Student: How does a nanobody grip a site where greasy and aromatic side chains lie among aspartates, which resist burial without a polar partner? The target is a DUF6894 domain-containing protein from Methylobacterium.

Target sequence: MPRYFFNIRDRTGLIDDPDGDEVASVAAVQVLAKAIVDDILGNPGTYGDPQAWQRRSFEITDETGDIVLVVPFDDRVADD

Starting nanobody: EVQLVESGGGLVQAGGSLRLSCVASGILISKLRMAWYRQPPGNERDWVATIPIFLKFYADSVKGRFTVSRDNAKNTLYLQMNSLEPEDTATYYCWDRGNNIWGQGTLVTVSS

In silico complex, binder last:
């Protein structure tokens, strides 16, 4: 099963996912990443200020280090 | 179907340590949004720790004493509990937030 790394990009740099996760496809990676974003933004008591998170994105790489997907934490539709 | 089974609870003296395990079946834990909760006797469930991917988040009451981790090869979520206090006495549950599935719980009793 392919392994993907859910790195987090913020203004100051990249926070590397040290282990990665096995996920069947890039489509499944997108579904999982969106679910994690929704959880983080929906639970500020657990994860902190959602506005700080909304400036971040997942920068997801495969085992070769290639970026396969970028998922912003900003969940607003278009010009929110 | 996803099932979660906790283990590792027991009786320990104050200042002691325990490691709880939560074994998932029916799906890989790497795809689960997992958390630990605890329910002290006669009280509501309280959040303890969350590990949405590789980042770890803790309730203030356990920060510095408890560590959440996961081992994807063993399909297991862990809670390492150090410097235990009588106030940590509770039934401890793991929770898959994505599927809203709870384990049956494992009792931790900390004696003074």
């Amino acid at each position: 099963m392919p392994r993907y790394f859910f790195n987090i990009r913020d203004r100051t740099g990249l926070i590397d996912d040290p282990d990665g996760d096995e996920v069947a496809s890039v489509a499944a990676v997108q579904v999982l990443a969106k679910a994690i974003v929704d959880d983080i933004l929906g639970n500020p008591g657990t994860y902190g200020d959602p506005q700080a998170w909304q400036r971040r994105s997942f920068e997801i790489t495969d085992e070769t280090g290639d970026i396969v997907l970028v998922v912003p934490f900003d969940d607003r539709v278009a010009d929110d | 179907e996803v099932q979660l089974v906790e283990s590792g609870g027991g009786l320990v003296q104050a200042g002691g340590s325990l490691r709880l395990s939560c074994v998932a079946s029916g799906i890989l834990i790497s795809k689960l949004r997992m958390a630990w909760y605890r329910q002290p006797p006669g009280n509501e469930r309280d959040w303890v720790a969350t590990i949405p991917i590789f980042l770890k988040f803790y309730a203030d009451s356990v920060k510095g004493r408890f560590t959440v981790s996961r081992d994807n090869a063993k399909n297991t979520l862990y809670l390492q509990m150090n410097s235990l206090e009588p106030e940590d006495t509770a039934t401890y549950y793991c929770w898959d937030r994505g599927n809203n599935i709870w384990g049956q719980g494992t009792l931790v009793t900390v004696s003074s």

Tutor: Every structure and outcome here is a prediction, with no measurement behind it. Numbering is sequential along each chain, not an antibody scheme. The binder's CDR2 lies against the target's hydrophobic residues, while its CDR3 Arg97 pairs with target Asp39.

Student: What do the CDR2 edits P52V and I53L do?

Tutor: This candidate comes out far ahead in the prediction and becomes the current lead. Val52 keeps proline's contact with target Tyr47 and adds Ile36. Leu53 retains target Ile36 and Phe58 and also reaches Phe6. Fuller hydrophobic packing probably explains the gain, though neither edit can be credited alone.

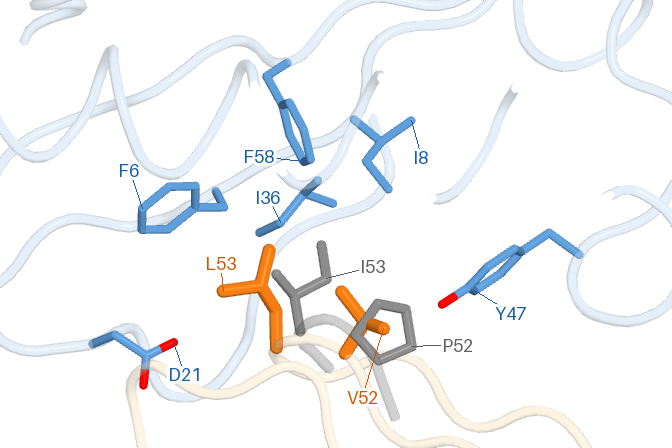
P52V and I53L near target Phe6, Ile36, Tyr47 and Phe58, with old side chains gray, new ones orange and target residues blue. Throughout, dashed lines are the polar contacts of just the one model drawn; the text goes by what most predictions agree on, which may be fewer bonds.

Student: And F54W with F57L, also in CDR2?

Tutor: The predicted effect is negative, so both phenylalanines stay. Phe54 spans target Ile8, Ile15, Asp16, Asp17 and Pro18; tryptophan adds a hydrogen bond to the target's Phe6 backbone but loses Asp16. Leu57 keeps target Tyr47 while trading Trp53 for Thr46, giving up a potentially useful aromatic pairing.

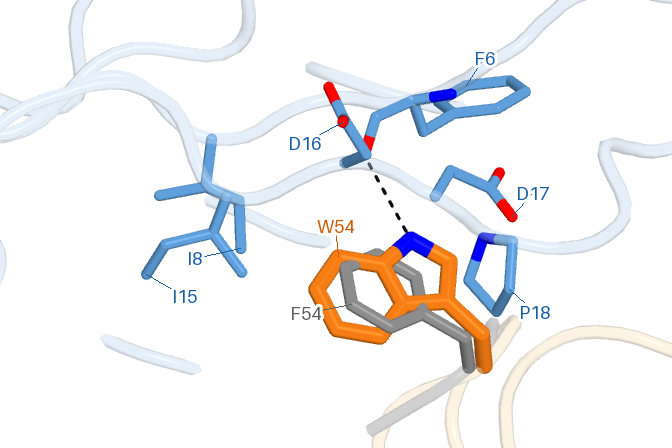
F54W beside target Phe6, Ile8, Ile15 and Pro18.

Student: What about F54L and F57Y?

Tutor: The candidate falls far behind in the prediction and is dropped. With no reliable placement on the target, there are no new contacts to explain why.

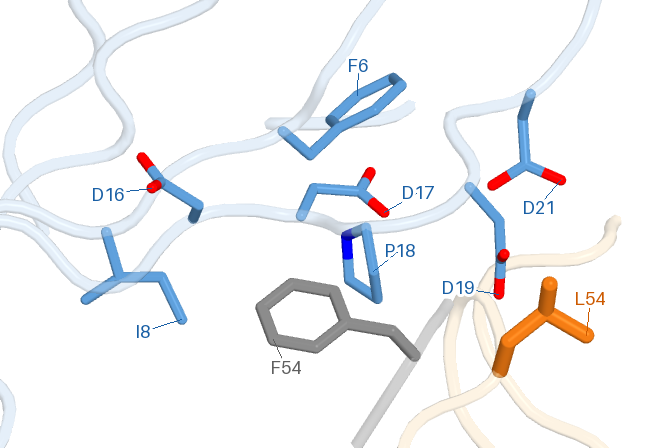
F54L laid onto the earlier design's pose, near target Ile8, Asp17 and Pro18.

Student: How does V52Y with F54M fare?

Tutor: It is predicted to weaken binding greatly and is also discarded. Again the pose is uncertain. Crowding at Val52's place beside target Ile36 and Tyr47, or losing the Phe54 ring, could contribute.

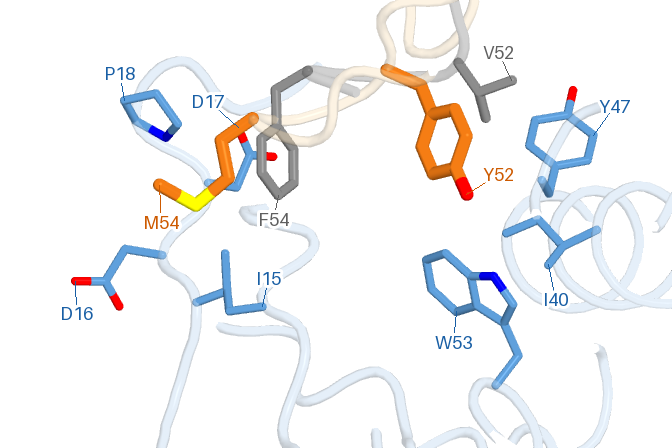
V52Y and F54M with target Ile15, Pro18, Tyr47 and Trp53.

Student: Suppose we make R33L in CDR1 and R97K in CDR3?

Tutor: The modelled interaction gets stronger, making this the current lead. Arg33 touches target Ile36 and Asp39, whereas Leu33 touches only Asp39. Lys97 preserves the salt bridge to that aspartate and also rests against it. Perhaps one positive partner is enough there, but the edits' contributions cannot be separated.

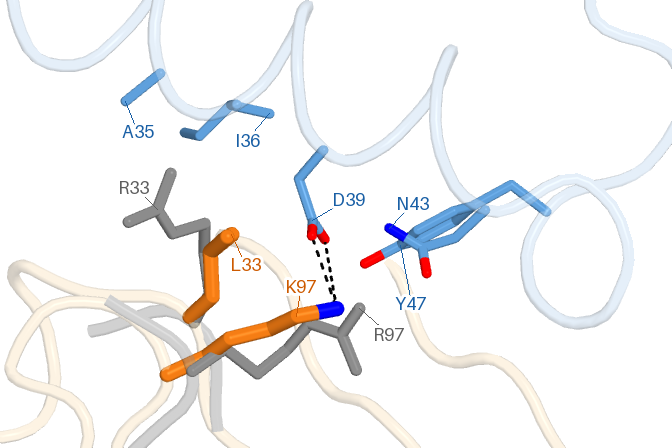
R33L and R97K around target Ile36 and Asp39.

Student: What happens with S30R and F54M?

Tutor: They come out behind in the prediction and are not kept. In CDR1, Ser30 grazes target Asp21, but arginine finds no lasting partner despite its complementary charge. Met54 keeps most of phenylalanine's contacts, losing target Asp16; a flexible chain may cover this patch less well than a flat ring.

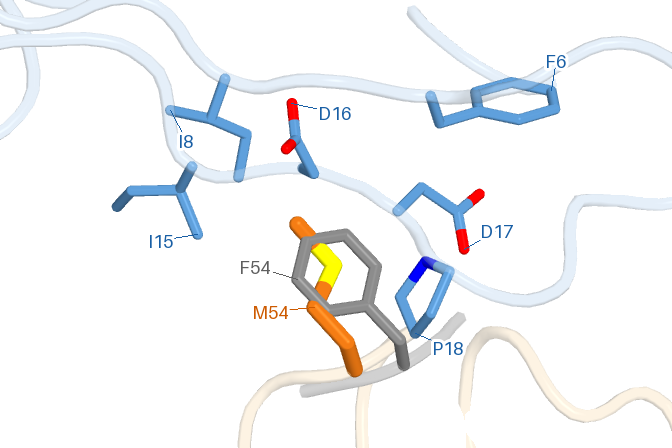
F54M against target Ile8, Ile15, Asp16, Asp17 and Pro18.

Student: And L32Y in CDR1 with G98L in CDR3?

Tutor: The pair is predicted to strengthen binding, and both join the current lead. Neither old residue holds a steady contact. Tyr32 now lies against the target's Asp21 and Leu32 and hydrogen-bonds to its Glu22 backbone, a good use of a ring with a polar tip. Leu98 only brushes target Leu32 and Ala35, so tyrosine seems the likelier contributor.

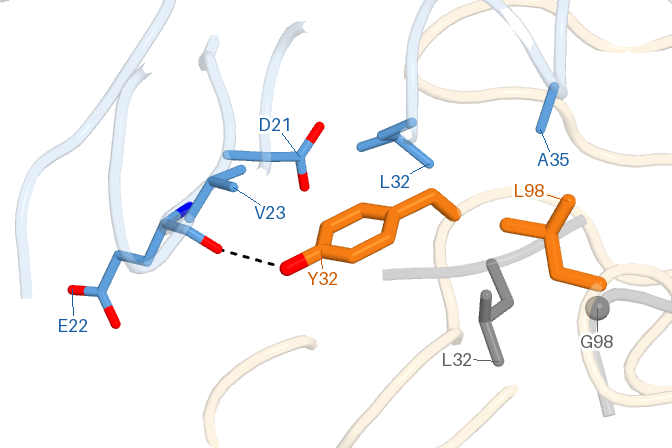
L32Y and G98L near target Asp21, Glu22, Leu32 and Ala35.

Student: What follows from I29A and K31L in CDR1?

Tutor: The predicted effect is positive, and both are carried forward. Neither position steadily touches the target before or after, so direct contacts don't explain it. The loop may settle differently: binder Tyr32 gains target Val23 and binder Thr50 gains Thr46, although Leu53 loses target Phe58.

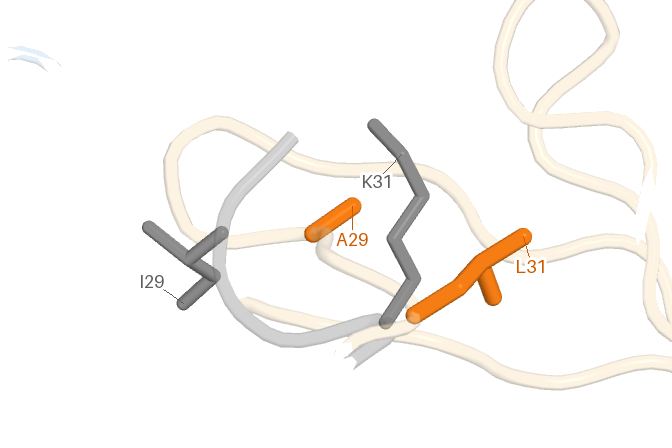
I29A and K31L, with no target residue close enough to be drawn.

Student: How about V52L and L98Q?

Tutor: The modelled interaction gets weaker, leaving the current lead unchanged. Leu52 keeps target Ile36 but swaps Tyr47 for Ile40, and Gln98 merely skims target Leu32. Binder Thr50 gains a hydrogen bond to target Tyr47 but loses Thr46, suggesting that the longer leucine shifts its neighbours.

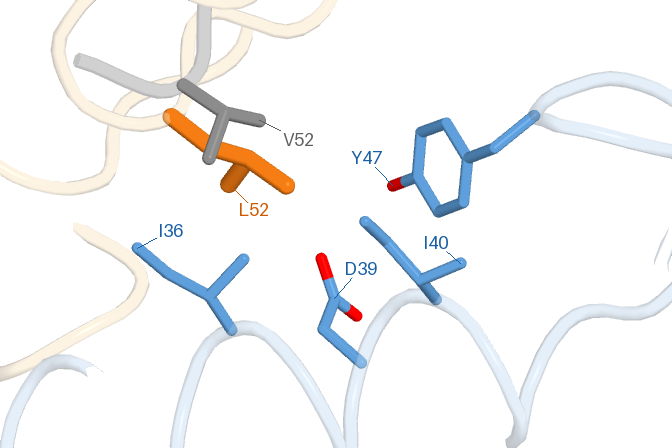
V52L among target Ile36, Ile40 and Tyr47.

Student: What do L33I and F54Y give?

Tutor: They come out about level in the prediction, so the current lead stands. Position 33 switches from target Asp39 to Ile36. Tyr54 touches target Phe6 and hydrogen-bonds to its backbone, but loses Ile8, Ile15 and Asp16. Gains and losses may cancel.

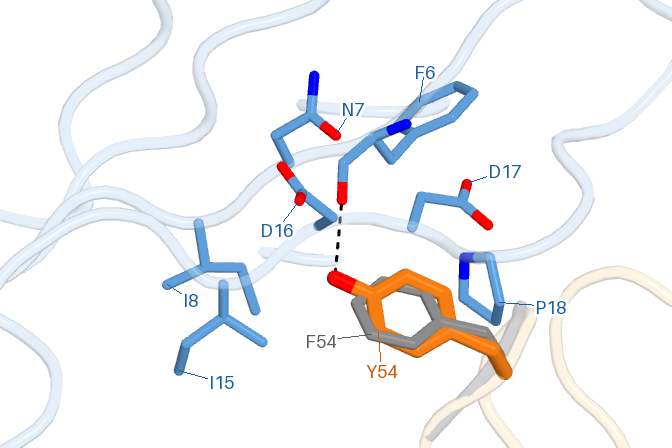
F54Y near target Phe6, Ile8, Asp17 and Pro18.

Student: And Y32R with L33T?

Tutor: This candidate is predicted to weaken binding and is set aside. Arg32 forms a salt bridge with target Asp21 and keeps the Glu22 backbone bond, but loses Val23, while binder Asn72 loses its hydrogen bond to Asp21. Thr33 leaves target Asp39 and scarcely reaches Ile36. The new charge pair apparently cannot repay those losses.

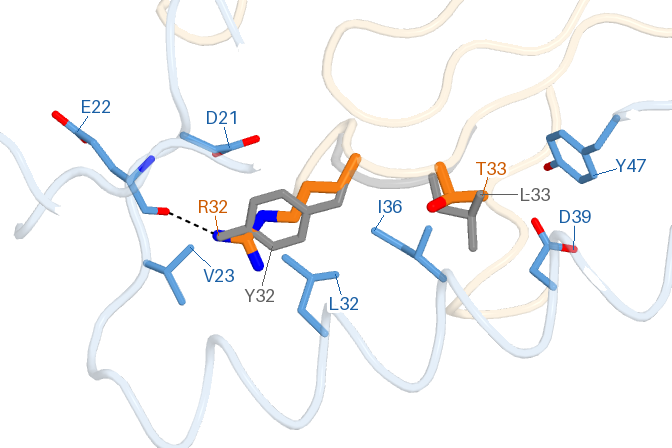
Y32R and L33T with target Asp21, Glu22, Val23, Ile36 and Asp39.

Student: What if V52Y is paired with L98I?

Tutor: That comes out behind in the prediction, so neither is adopted. Tyr52 keeps target Ile36 and hydrogen-bonds to Asp39, but abandons Tyr47. Ile98 makes firmer contact with target Leu32. As with leucine at 52, binder Thr50 loses target Thr46, hinting that larger residues fit awkwardly here.

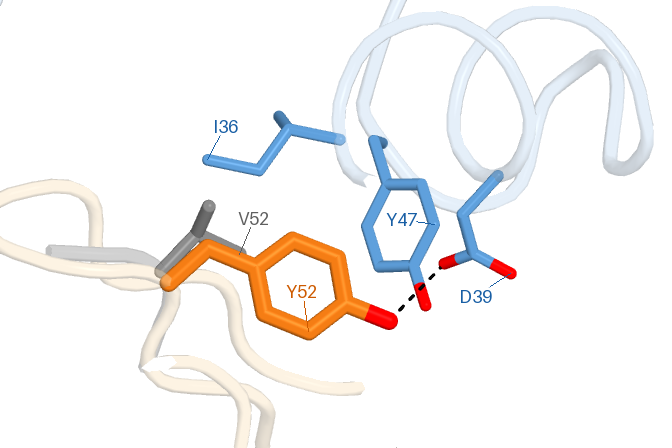
V52Y beside target Ile36, Asp39 and Tyr47.

Student: Where do L53Y and F57I leave us?

Tutor: The predicted effect is strongly negative, and the current lead holds. Tyr53 keeps target Phe6 but leaves Ile36 to hydrogen-bond with Asp17 and Asp21. Ile57 trades target Trp53 for Thr46, although binder Leu55 picks up that tryptophan. Bonds to aspartates that water already solvates may be poor compensation for hydrophobic packing.

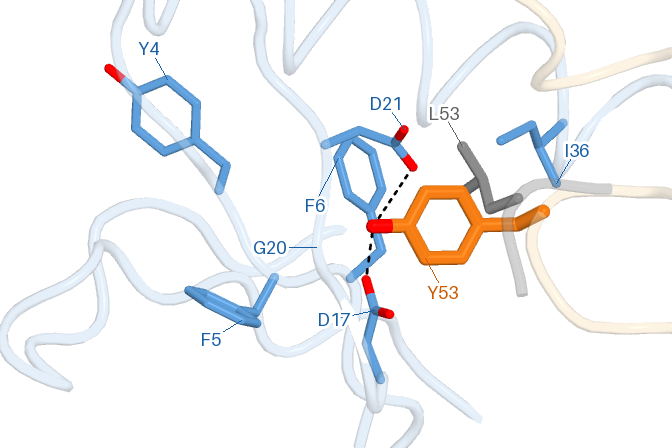
L53Y near target Phe6, Asp17, Asp21 and Ile36.

Student: How do Y32H and V52L compare?

Tutor: The modelled interaction weakens, and both are dropped. The shorter His32 retains target Asp21 and Leu32 but misses Val23 and the Glu22 backbone bond. Leu52 adds target Ile40 and this time keeps Tyr47, yet binder Thr50 again loses Thr46. Either edit could be responsible.

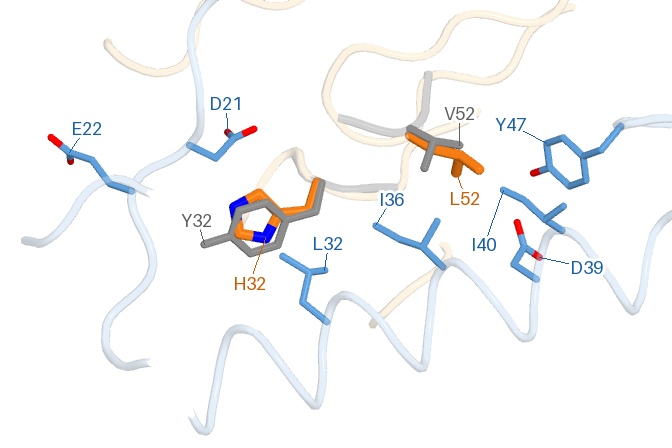
Y32H and V52L with target Asp21, Glu22, Leu32, Ile36, Ile40 and Tyr47.

Student: What about L33G and K97D?

Tutor: They are predicted to weaken binding and are not retained. Gly33 loses leucine's contact with target Asp39. Asp97 hydrogen-bonds to target Tyr47, but replaces the salt bridge with a negative charge beside Asp39, which probably repels it.

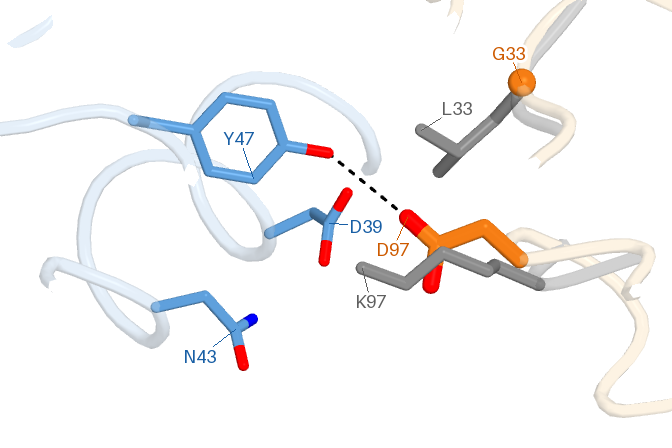
L33G and K97D near target Asp39 and Tyr47.

Student: And T50E with F57Y in CDR2?

Tutor: The modelled interaction gets much weaker, so the current lead stays. Thr50 rests against target Thr46 and Tyr47; glutamate hydrogen-bonds to Tyr47 but brings like charge close to Asp39. Tyr57 exchanges target Trp53 for Thr46, and binder Tyr32 loses its backbone bond and Val23 contact. Repulsion and disturbed packing plausibly add up.

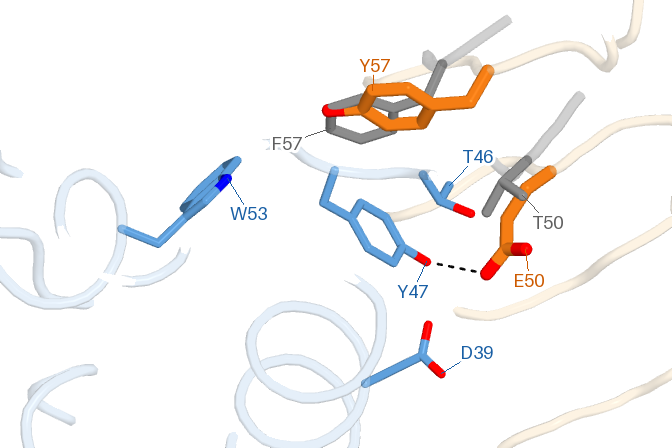
T50E and F57Y among target Asp39, Thr46, Tyr47 and Trp53.

Student: Which design is best overall?

Tutor: The one carrying I29A, K31L, L32Y, R33L, P52V, I53L, R97K and G98L. It comes out far ahead of the start in the prediction, with a confidently modelled interface.

Final nanobody: EVQLVESGGGLVQAGGSLRLSCVASGILASLYLMAWYRQPPGNERDWVATIVLFLKFYADSVKGRFTVSRDNAKNTLYLQMNSLEPEDTATYYCWDKLNNIWGQGTLVTVSS

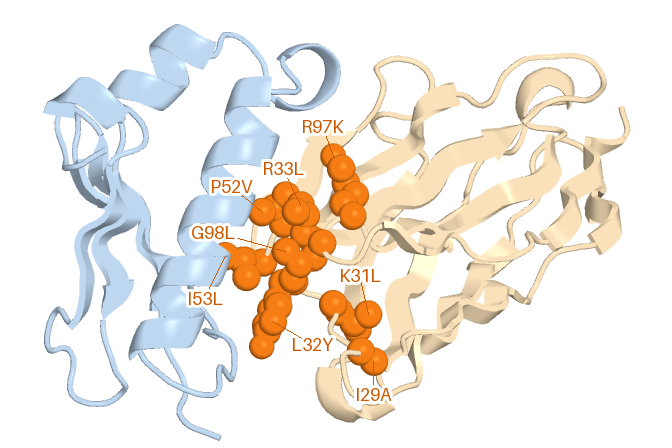
The whole final complex, with the target pale blue, the binder pale orange and side chains that differ from the start as orange spheres.

Student: So what does this target want from a binder?

Tutor: The predictions favor a hydrophobic CDR2: compact Val52 against target Ile36 and Tyr47, Leu53 against Phe6 and Ile36, an aromatic ring at 54 over the Ile8 to Pro18 patch, and Phe57 against Tyr47 and Trp53. Around it, they favor binder Tyr32 reaching target Val23 and the Glu22 backbone, an aliphatic residue at 33, and a positive charge at 97 facing Asp39. The binder's framework Arg70 and Asn72 provide polar partners for target Asp21.

Since edits come in pairs, single preferences remain inferences. The predictions discourage acidic residues near target Asp39, enlarging binder position 52, replacing Phe57, and giving up hydrophobic contact to gain a hydrogen bond or salt bridge.